# Building an antibody against a charged, greasy patch on a YlxR family protein

The target is a YlxR family protein from a Clostridiaceae bacterium, and the binder is an antibody Fv. The chemical problem is that this site mixes several surfaces. Target Met26, Tyr27, Pro29 and Ile33 offer hydrophobic packing, but Lys31 and Arg32 put positive charge right beside them. On one flank, a helix presents Glu71, Arg74, Ala75 and Glu78. On another, a loop carries Ile85 close to acidic residues. A binder has to bury the greasy part without leaving the charges unanswered.

Every structure here is a model, and every better-or-worse call is a prediction drawn from how that modelled interface scores; nothing has been measured.

Residue numbers run sequentially along each chain, so they won't match the usual antibody schemes. HC is the heavy chain, LC the light chain.

Target sequence: MCAGCRERFEKTSMIRVARSPEGSAMYDPTKRITGRGAYLCYNRKCIDIARKRRALERALKVNIPDSLWEELGRALEEHTADEVIGSDCRSNTK

Starting HC and LC: VH: QVQLVQSGAEVKKPGASVKVSCKASGYTFINQVIGWFRQAPGQGLEWIGDIIIPYGYINYNEIFKGKATMTADTSTNTAYMELSSLRSEDTAVYYCSRLRPPSISDYWGQGTLVTVSS VL: DIQMTQRPDSLSASVGDRVTMSCKSSQSLYDSDLKKEMLTWYQQKPGQPPKLLIYWASNRASGVPDRFSGSGSGTDFTFTISSLQPEDIATYYCQNILGPSLTFGQGTKVEIK

This is the structural model for those sequences.
């Protein structure tokens, strides 16, 4: 379930944010960082909703720095620039 | 065009170290995962680890912890892997690869032959 | 670590033949959060790096010809070349991408009779 839009999507089309073993939040493109994870759609609106509602802070129980939100925005831009990606939230929000 | 260009072949003696470079071009290096693999002559592929850029977080194959070190320089779009305490069984072609989320190796470097011989 | 076993180790076939090979994992590669089979297939020609063919067990990568396909679930996976071509001479590897180690099968070498 996307932490932003609360819609159910395949998680392979989602951004993972992990709470590292050291207790900090980080973007996890590998989906293999050990620890609690939360998911967002590859969609600007979902990221913005999650930020406004502090959805990642609730899900991961840590502070989410502004730099991480900026990084998630870049991850979205890189994902949308690639030609071989599965479906995501953006196809549902047009 | 996405390209990963690796440093040239190396010949080393046992006990030495080697540092292999992997220069990325044709895409933004930030927020990328670079995986490192090896293939001994006539053998299959073995995953060494991967580095998440820019954090420097490394997912290791446990057998390479303490032997392999991975770094990246975002100013030059170059990833590095260093192997220490080389032995003859470390003779292999070493590959870098871009890992697409979650861990799909879609582009590979040309490979770097490291030969360890006395 | 998840062990990956490919069979056969090698095979010979004629141009135009249907070629099938298997990949078996020591535990399920299904990720219930991602709802995907976490398995990839690569082609490696002599003197070249591996090339991605199939991801998530059955999805063809961009630019990969339709004759290449993958199927299977859980612990049992199959890779098929529907009509073998001369340029398909290579070794084919499956890879576990569930982790925590990204383990490969030992490869299946395909040759032309």

In the starting model, HC Tyr55 and HC Tyr57 cover target Met26, HC Ile52 packs on target Pro29, Thr30 and Ile33, and HC Asp50 forms a salt bridge with target Arg32. The light chain sits over target Lys11, Thr12 and Lys31. Each step below is compared with the running best.

## 1. HC F29Y / LC D33N

The edits are HC F29Y in CDR-H1 and LC D33N in CDR-L1, and together they are expected to help. They become the running best. HC Phe29 has no steady partner on the target, while HC Tyr29 lightly touches target Glu78. LC Asp33 gives up a salt bridge with target Lys11, and LC Asn33 packs on target Tyr39 instead. Nearby, HC Ile30 gains packing on target Arg74 and a hydrogen bond from its backbone to Glu78, and HC Asn31 now packs on target Tyr27. The new CDR-H1 contacts plausibly outweigh the lost charge pair, but the two edits can't be separated.

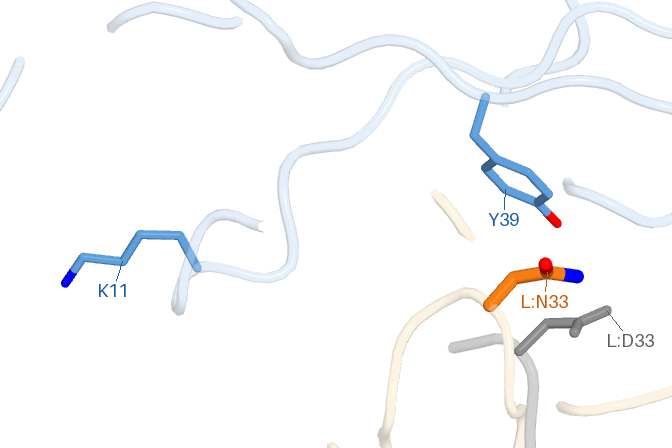
LC D33N in close-up, with the old side chain in gray, the new one in orange and target residues Lys11 and Tyr39 in blue. These views use one predicted model apiece and draw its polar contacts as dashes; a bond that most other predictions lack is treated as absent in the text.

## 2. HC N59F

The edit is HC N59F, in CDR-H2. Predicted binding is weaker, so the running best stays put. HC Asn59 hydrogen-bonds to target Thr30 and packs on target Arg32. The model doesn't place the Phe version reliably, so its new contacts are unknown. A likely reason for the drop is that a Phe side chain cannot replace the hydrogen bond to Thr30.

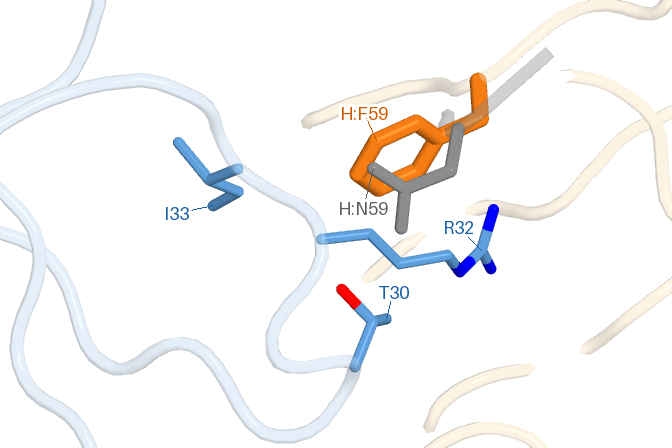
HC N59F in close-up, with target residues Thr30, Arg32 and Ile33.

## 3. HC N59G / HC R100V / HC S103D / LC G99N

This step combines HC N59G in CDR-H2, HC R100V and HC S103D in CDR-H3, and LC G99N in CDR-L3. It falls far behind in the prediction and is dropped. In the running best, HC Asn59 holds target Thr30 and Arg32, HC Arg100 forms salt bridges with target Asp82 and Glu83 and packs on Val84, and HC Ser103 hydrogen-bonds to Arg32 and to the backbone of Thr30. LC Gly99 only grazes Arg32. The modelled complex is too uncertain to say what replaces any of this. Gly and Val cannot supply the polar or charged side-chain contacts they displace, which may be part of the loss, but no single edit can be blamed.

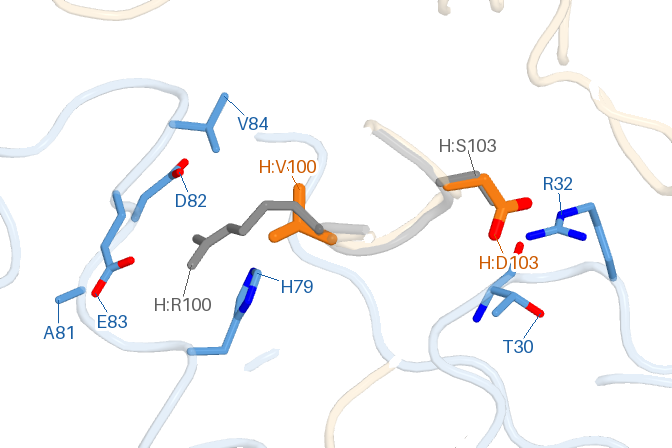
HC R100V and HC S103D, laid onto the earlier design's pose, with target residues Thr30, Arg32, His79, Ala81, Asp82, Glu83 and Val84.

## 4. HC Y57M

The edit is HC Y57M, in CDR-H2. It is computed to be unfavorable, and the running best is unchanged. HC Tyr57 packs on target Met26 and Ile33, in the greasy center of the site. The Met version has no trustworthy placement. Since Met is hydrophobic too, greasiness alone doesn't seem to be enough here; the loss of Tyr's large aromatic ring is a reasonable suspect.

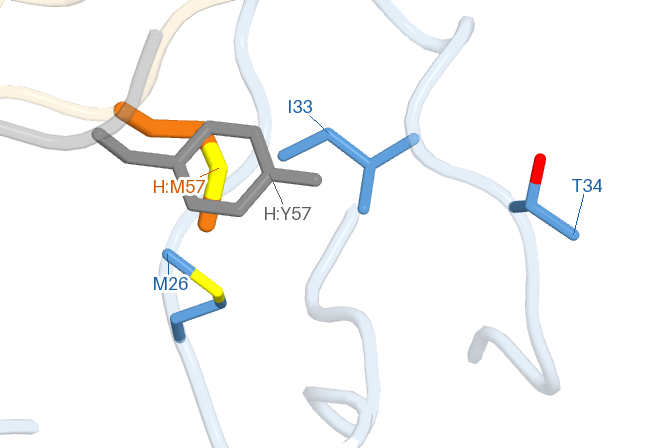
HC Y57M in close-up, with target residues Met26, Ile33 and Thr34.

## 5. HC Y57H / HC S103L

The edits are HC Y57H in CDR-H2 and HC S103L in CDR-H3. By the model this pair is much less likely to bind, and it is not carried forward. HC Tyr57 again gives up its packing on target Met26 and Ile33, this time for a smaller, more polar ring. HC Ser103 gives up hydrogen bonds to target Arg32 and to the backbone of Thr30, which a Leu side chain cannot make. Either change could plausibly hurt, and the step doesn't show how the damage divides. The variant's own contacts are not reliably modelled.

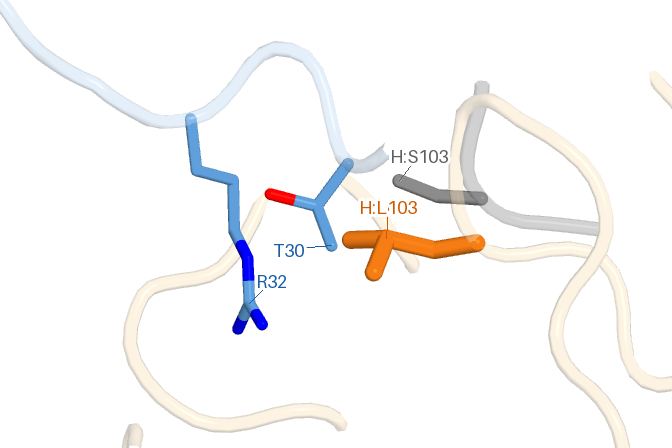
HC S103L in close-up, with target residues Thr30 and Arg32.

## 6. HC T28N / LC N33V

The edits are HC T28N in CDR-H1 and LC N33V in CDR-L1. The prediction is essentially level, so the running best stays as it was. HC Thr28 has only a light touch on target Glu78, and HC Asn28 has no lasting contact at all. LC Asn33 packs on target Tyr39; LC Val33 keeps that and adds packing on target Met14. Meanwhile the backbone of HC Ile30 loses its hydrogen bond to Glu78. One reading is that the small gain and the small losses cancel.

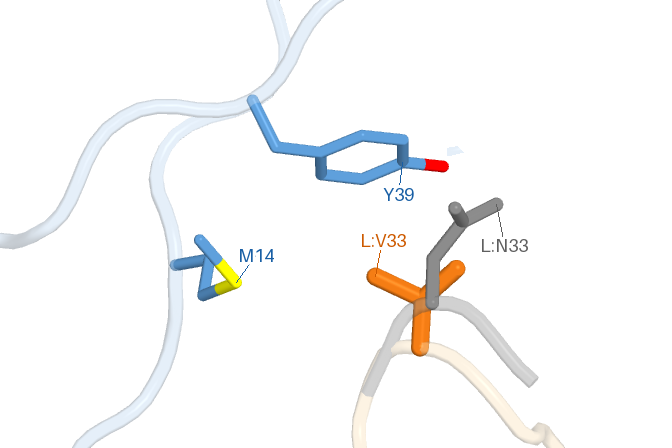
LC N33V in close-up, with target residues Met14 and Tyr39.

## 7. LC L34V / LC L102P

The edits are LC L34V in CDR-L1 and LC L102P in CDR-L3. Predicted binding is far weaker, and the running best remains. LC Leu34 packs on target Met14 and Lys31, and LC Leu102 packs on target Arg32. Both replacements are still nonpolar, so a simple loss of hydrophobic character doesn't account for so large a drop. With no dependable placement for the variant, the contacts don't explain the result, and the two edits stay entangled.

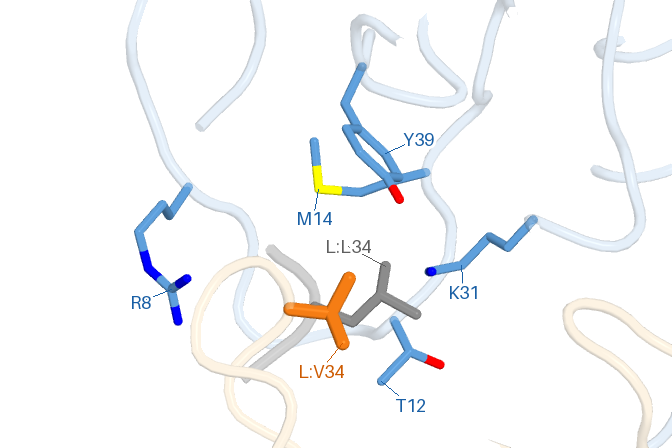
LC L34V, laid onto the earlier design's pose, with target residues Arg8, Thr12, Met14, Lys31 and Tyr39.

## 8. HC Y55H

The edit is HC Y55H, in CDR-H2. It comes out ahead in the prediction and becomes the running best. That is surprising on contacts alone. HC Tyr55 packs on target Met26, Tyr27 and Glu71, and its side chain hydrogen-bonds to Glu71 and to the backbone of Tyr27. HC His55 keeps only the packing on Met26 and the hydrogen bond to the Tyr27 backbone. The backbone hydrogen bond from HC Ile30 to target Glu78 disappears as well. The contact list gets shorter while the prediction improves, and nothing in it says why.

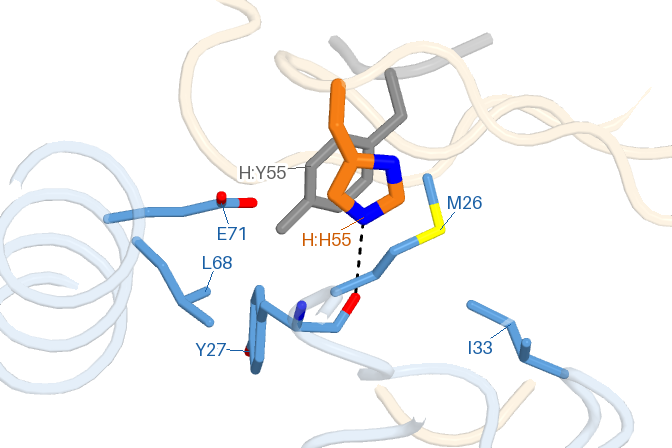
HC Y55H in close-up, with target residues Met26, Tyr27, Ile33, Leu68 and Glu71.

## 9. HC N31F / LC L34E

The edits are HC N31F in CDR-H1 and LC L34E in CDR-L1. The pair is computed to be favorable and is carried forward. HC Asn31 packs on target Ala75 and Glu78; HC Phe31 packs on target Tyr27 and Glu71. LC Leu34 packs on target Lys31, whereas LC Glu34 forms a salt bridge with it. HC Tyr29 also gains packing on Glu78, the backbone of HC Ile30 regains its hydrogen bond to Glu78, and LC Asn33 picks up one to target Tyr39. Aromatic packing on one side and opposite charge on the other both make chemical sense, though the credit has to be shared.

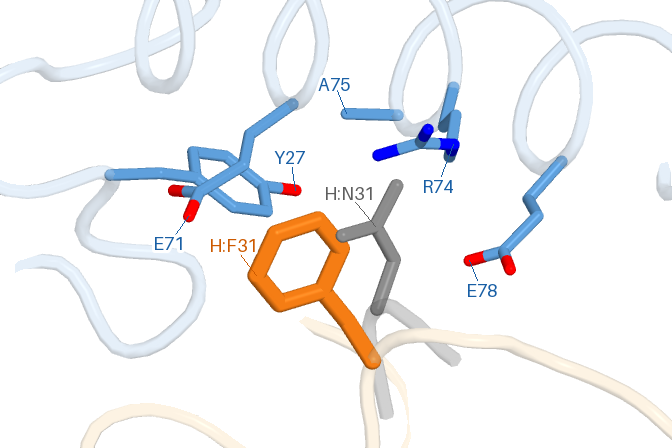
HC N31F in close-up, with target residues Tyr27, Glu71, Arg74, Ala75 and Glu78.

## 10. LC Y55L

The edit is LC Y55L, at a framework position beside CDR-L2. The model sees no real difference, so the running best is kept. LC Tyr55 packs on target Ile85, and LC Leu55 has no steady partner. The whole pose shifts somewhat, and the backbone of HC Phe31 gains a hydrogen bond to target Glu78. That gain may offset the lost packing, which would suggest the Ile85 contact from this position is useful but not decisive.

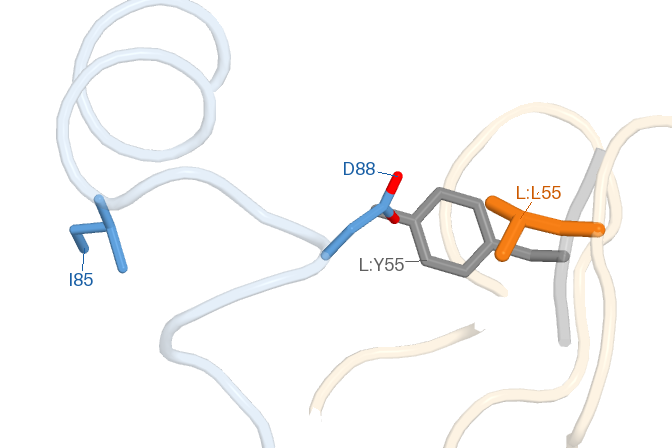
LC Y55L in close-up, with target residues Ile85 and Asp88.

## 11. LC K35H

The edit is LC K35H, in CDR-L1. Predicted binding is about equal, and the edit is not adopted. LC Lys35 packs on target Glu10 and Lys11. LC His35 still packs on Glu10, drops Lys11, and hydrogen-bonds to the backbone of target Phe9 and Glu10. These are different contacts with the same predicted result, so this edge of the site appears tolerant.

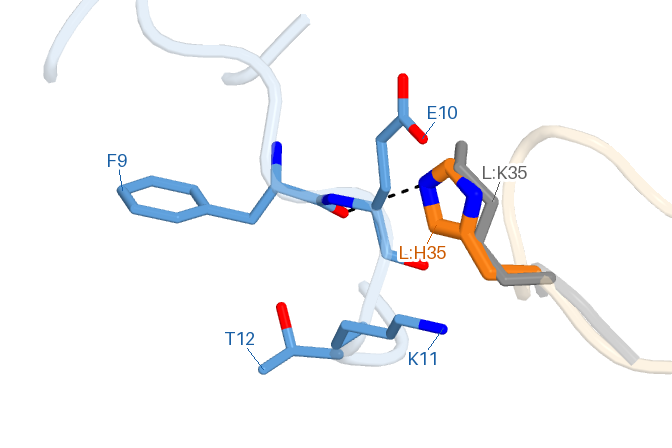
LC K35H in close-up, with target residues Phe9, Glu10, Lys11 and Thr12.

## 12. HC H55F / LC L102D

The edits are HC H55F in CDR-H2 and LC L102D in CDR-L3. Together they are expected to hurt badly, and the running best stands. HC His55 packs on target Met26 and hydrogen-bonds to the backbone of Tyr27. Phe could still offer an aromatic ring, but its side chain cannot make that hydrogen bond. LC Leu102 packs on target Arg32, and Asp might look attractive there on charge alone, yet the combination does not deliver. The variant isn't modelled well enough to show which edit costs more.

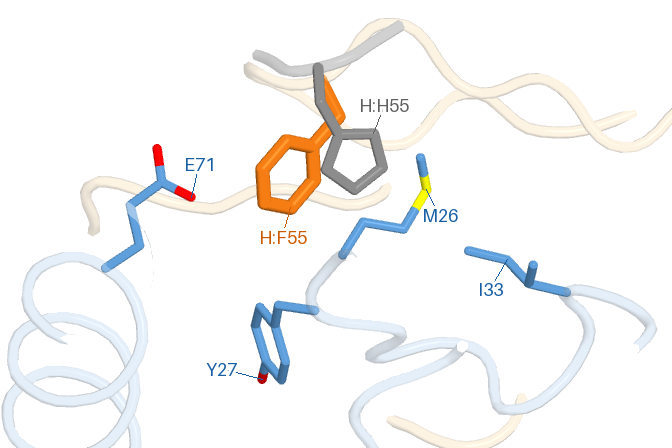
HC H55F in close-up, with target residues Met26, Tyr27, Ile33 and Glu71.

## 13. HC I30F

The edit is HC I30F, in CDR-H1. By the model the design is more likely to bind, and this is the new running best. HC Ile30 packs on target Arg74 and hydrogen-bonds through its backbone to target Glu78, and HC Phe30 does both as well. The visible gain is next door, where the backbone of HC Phe31 now hydrogen-bonds to Glu78. A larger aromatic side chain may simply suit the surface around Arg74 better.

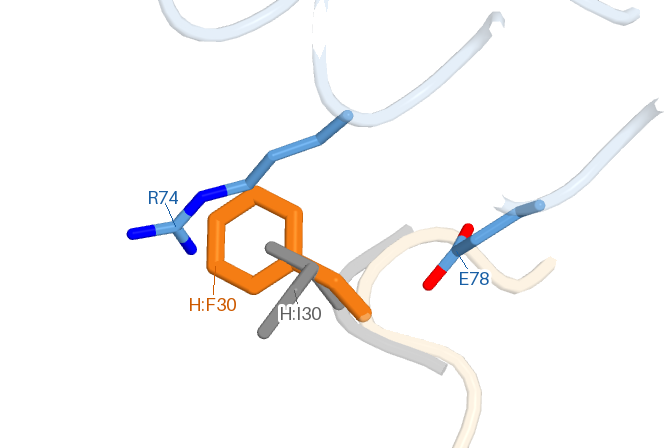
HC I30F in close-up, with target residues Arg74 and Glu78.

## 14. HC F31S / HC R100Q

The edits are HC F31S in CDR-H1 and HC R100Q in CDR-H3. The pair comes out behind in the prediction and is set aside. HC Phe31 packs on target Tyr27, Glu71, Arg74 and Ala75 and hydrogen-bonds through its backbone to Glu78. HC Ser31 is left with faint touches on Tyr27 and Glu78. HC Arg100, which has no steady contact in this running best, becomes a Gln that packs on target Ile85. The likely cost is the broad packing that a small Ser cannot replace, though the paired edit leaves some doubt.

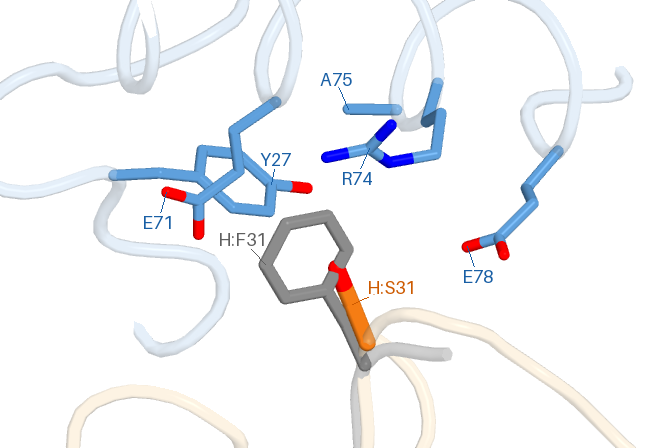
HC F31S in close-up, with target residues Tyr27, Glu71, Arg74, Ala75 and Glu78.

## 15. HC F30I / HC L99H

The edits are HC F30I in CDR-H1 and HC L99H in CDR-H3. Predicted binding is far weaker, and the running best holds. HC Ile30 keeps the packing on target Arg74 and the backbone hydrogen bond to Glu78. Residue 99 lightly touches target Arg32 both before and after. The pose shifts, though, and HC Pro102 loses its packing on target Thr30. F30I by itself only undoes step 13, so the size of the fall suggests that L99H adds harm of its own. The direct contacts don't show how.

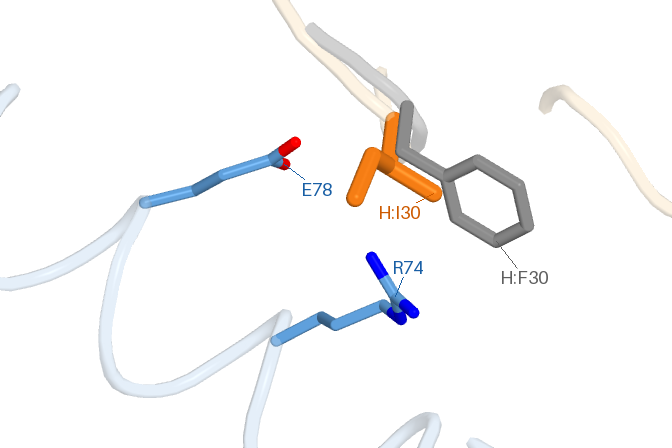
HC F30I in close-up, with target residues Arg74 and Glu78.

## 16. HC D50Y / HC Y57S / HC R100N / HC S103G

This step combines HC D50Y and HC Y57S in CDR-H2 with HC R100N and HC S103G in CDR-H3. It is computed to be strongly unfavorable and is discarded. HC Asp50 forms a salt bridge with target Arg32, HC Tyr57 packs on target Met26 and Ile33, and HC Ser103 hydrogen-bonds to Arg32. HC Arg100 has no steady contact to lose. The replacements remove a negative charge, a large ring and a polar side chain, so a heavy penalty is unsurprising, even though the shares can't be assigned and the new pose is unreliable.

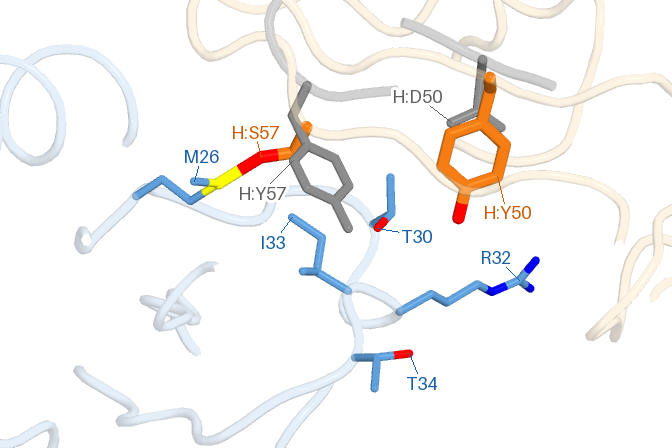
HC Y57S and HC D50Y in close-up, with target residues Met26, Thr30, Arg32, Ile33 and Thr34.

## 17. HC I52H

The edit is HC I52H, in CDR-H2. It is expected to hurt a great deal, and the running best is unchanged. On paper HC His52 does well: it keeps the packing of HC Ile52 on target Pro29, Thr30 and Ile33 and adds a hydrogen bond to Thr30. But the pose shifts, and HC His55 exchanges its packing on target Met26 and its hydrogen bond to the Tyr27 backbone for a hydrogen bond to Glu71. A polar ring is probably a poorer fit than Ile for this greasy spot.

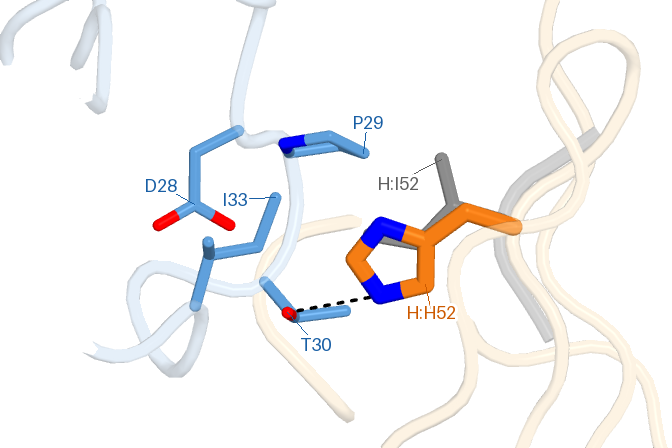
HC I52H in close-up, with target residues Asp28, Pro29, Thr30 and Ile33.

## 18. HC P54H / HC H55Y / HC R100L / LC K35G

This step combines HC P54H and HC H55Y in CDR-H2, HC R100L in CDR-H3 and LC K35G in CDR-L1. Predicted binding is stronger, and the set becomes the running best. HC Pro54 has no steady contact, while HC His54 hydrogen-bonds to target Glu71. HC Tyr55 restores packing on target Met26, Tyr27 and Glu71, with side-chain hydrogen bonds to Glu71 and the Tyr27 backbone. HC Leu100 packs on target Ile85, where HC Arg100 had no lasting partner. LC residue 35 makes only light touches either way.

Elsewhere, HC Tyr57 gains a hydrogen bond to the backbone of target Thr34 and LC Glu34 gains one to Ser13, while HC Pro102 loses its packing on Thr30. The added contacts around Glu71 and Ile85 plausibly help, but four edits share the credit.

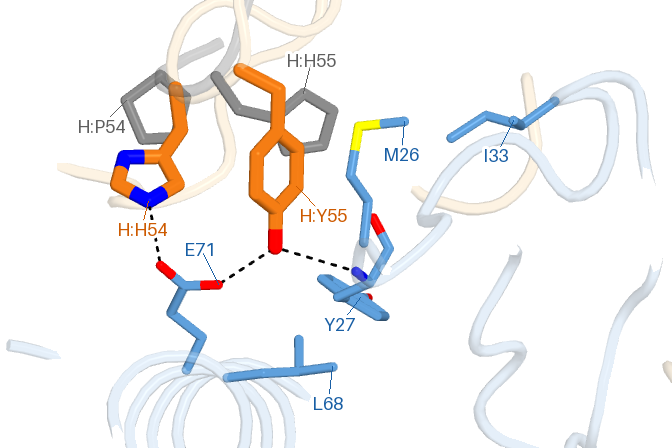
HC H55Y and HC P54H in close-up, with target residues Met26, Tyr27, Ile33, Leu68 and Glu71.

## The overall best

The design from step 18 is the overall best, and its predicted binding is far stronger than that of the start. It carries HC F29Y, I30F, N31F, P54H and R100L, plus LC D33N, L34E and K35G. HC position 55 is back to its original Tyr.

Final HC and LC: VH: QVQLVQSGAEVKKPGASVKVSCKASGYTYFFQVIGWFRQAPGQGLEWIGDIIIHYGYINYNEIFKGKATMTADTSTNTAYMELSSLRSEDTAVYYCSRLLPPSISDYWGQGTLVTVSS VL: DIQMTQRPDSLSASVGDRVTMSCKSSQSLYDSNEGKEMLTWYQQKPGQPPKLLIYWASNRASGVPDRFSGSGSGTDFTFTISSLQPEDIATYYCQNILGPSLTFGQGTKVEIK

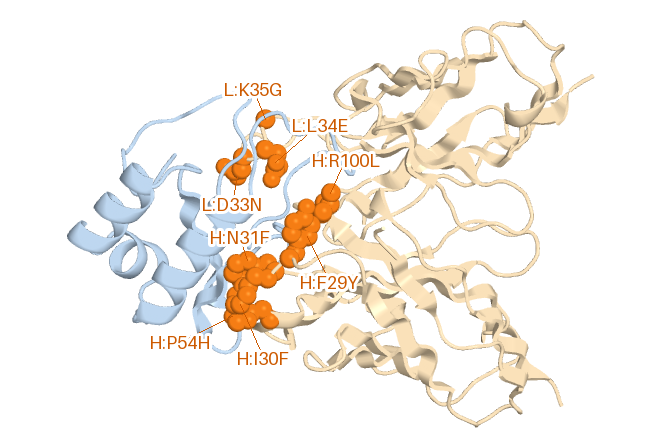
The whole final complex, with the target in pale blue, the binder in pale orange and the side chains that differ from the start as orange spheres.

## What this target wants from a binder

The predictions favor a heavy chain that does most of the work. In CDR-H1, they favor aromatic side chains at HC 30 and 31, against target Tyr27, Glu71, Arg74 and Ala75. Phe30 has the cleanest support, from a single edit; Phe31 was always tested alongside another change.

In CDR-H2, keep Ile52 on target Pro29 and Ile33, since a polar His there is predicted to be costly. Keep Tyr57 over Met26 and Ile33; Met alone lowers the prediction, and His and Ser appear only in losing combinations. Asn59 suits Thr30 and Arg32 better than Phe. Position 55 depends on context: His beats Tyr in one background, Tyr returns within a winning set, and Phe appears only in a losing pair. A side chain that can both pack and hydrogen-bond looks like the safer choice.

Target Arg32 and Lys31 call for negative or polar partners. HC Asp50, HC Ser103 and LC Glu34 fit that pattern, though each was tested only in combination. Charge is not a universal fix, since Asp at HC 103 or LC 102 appears only in sets that fare far worse. Near target Ile85, HC Leu100 is a reasonable hydrophobic choice, also with shared credit.

The light-chain edge near target Phe9 to Lys11 looks forgiving. The main things to avoid are trading away the central CDR-H2 packing and judging an edit by its contact count alone: steps 8 and 17 show the prediction moving against the apparent tally.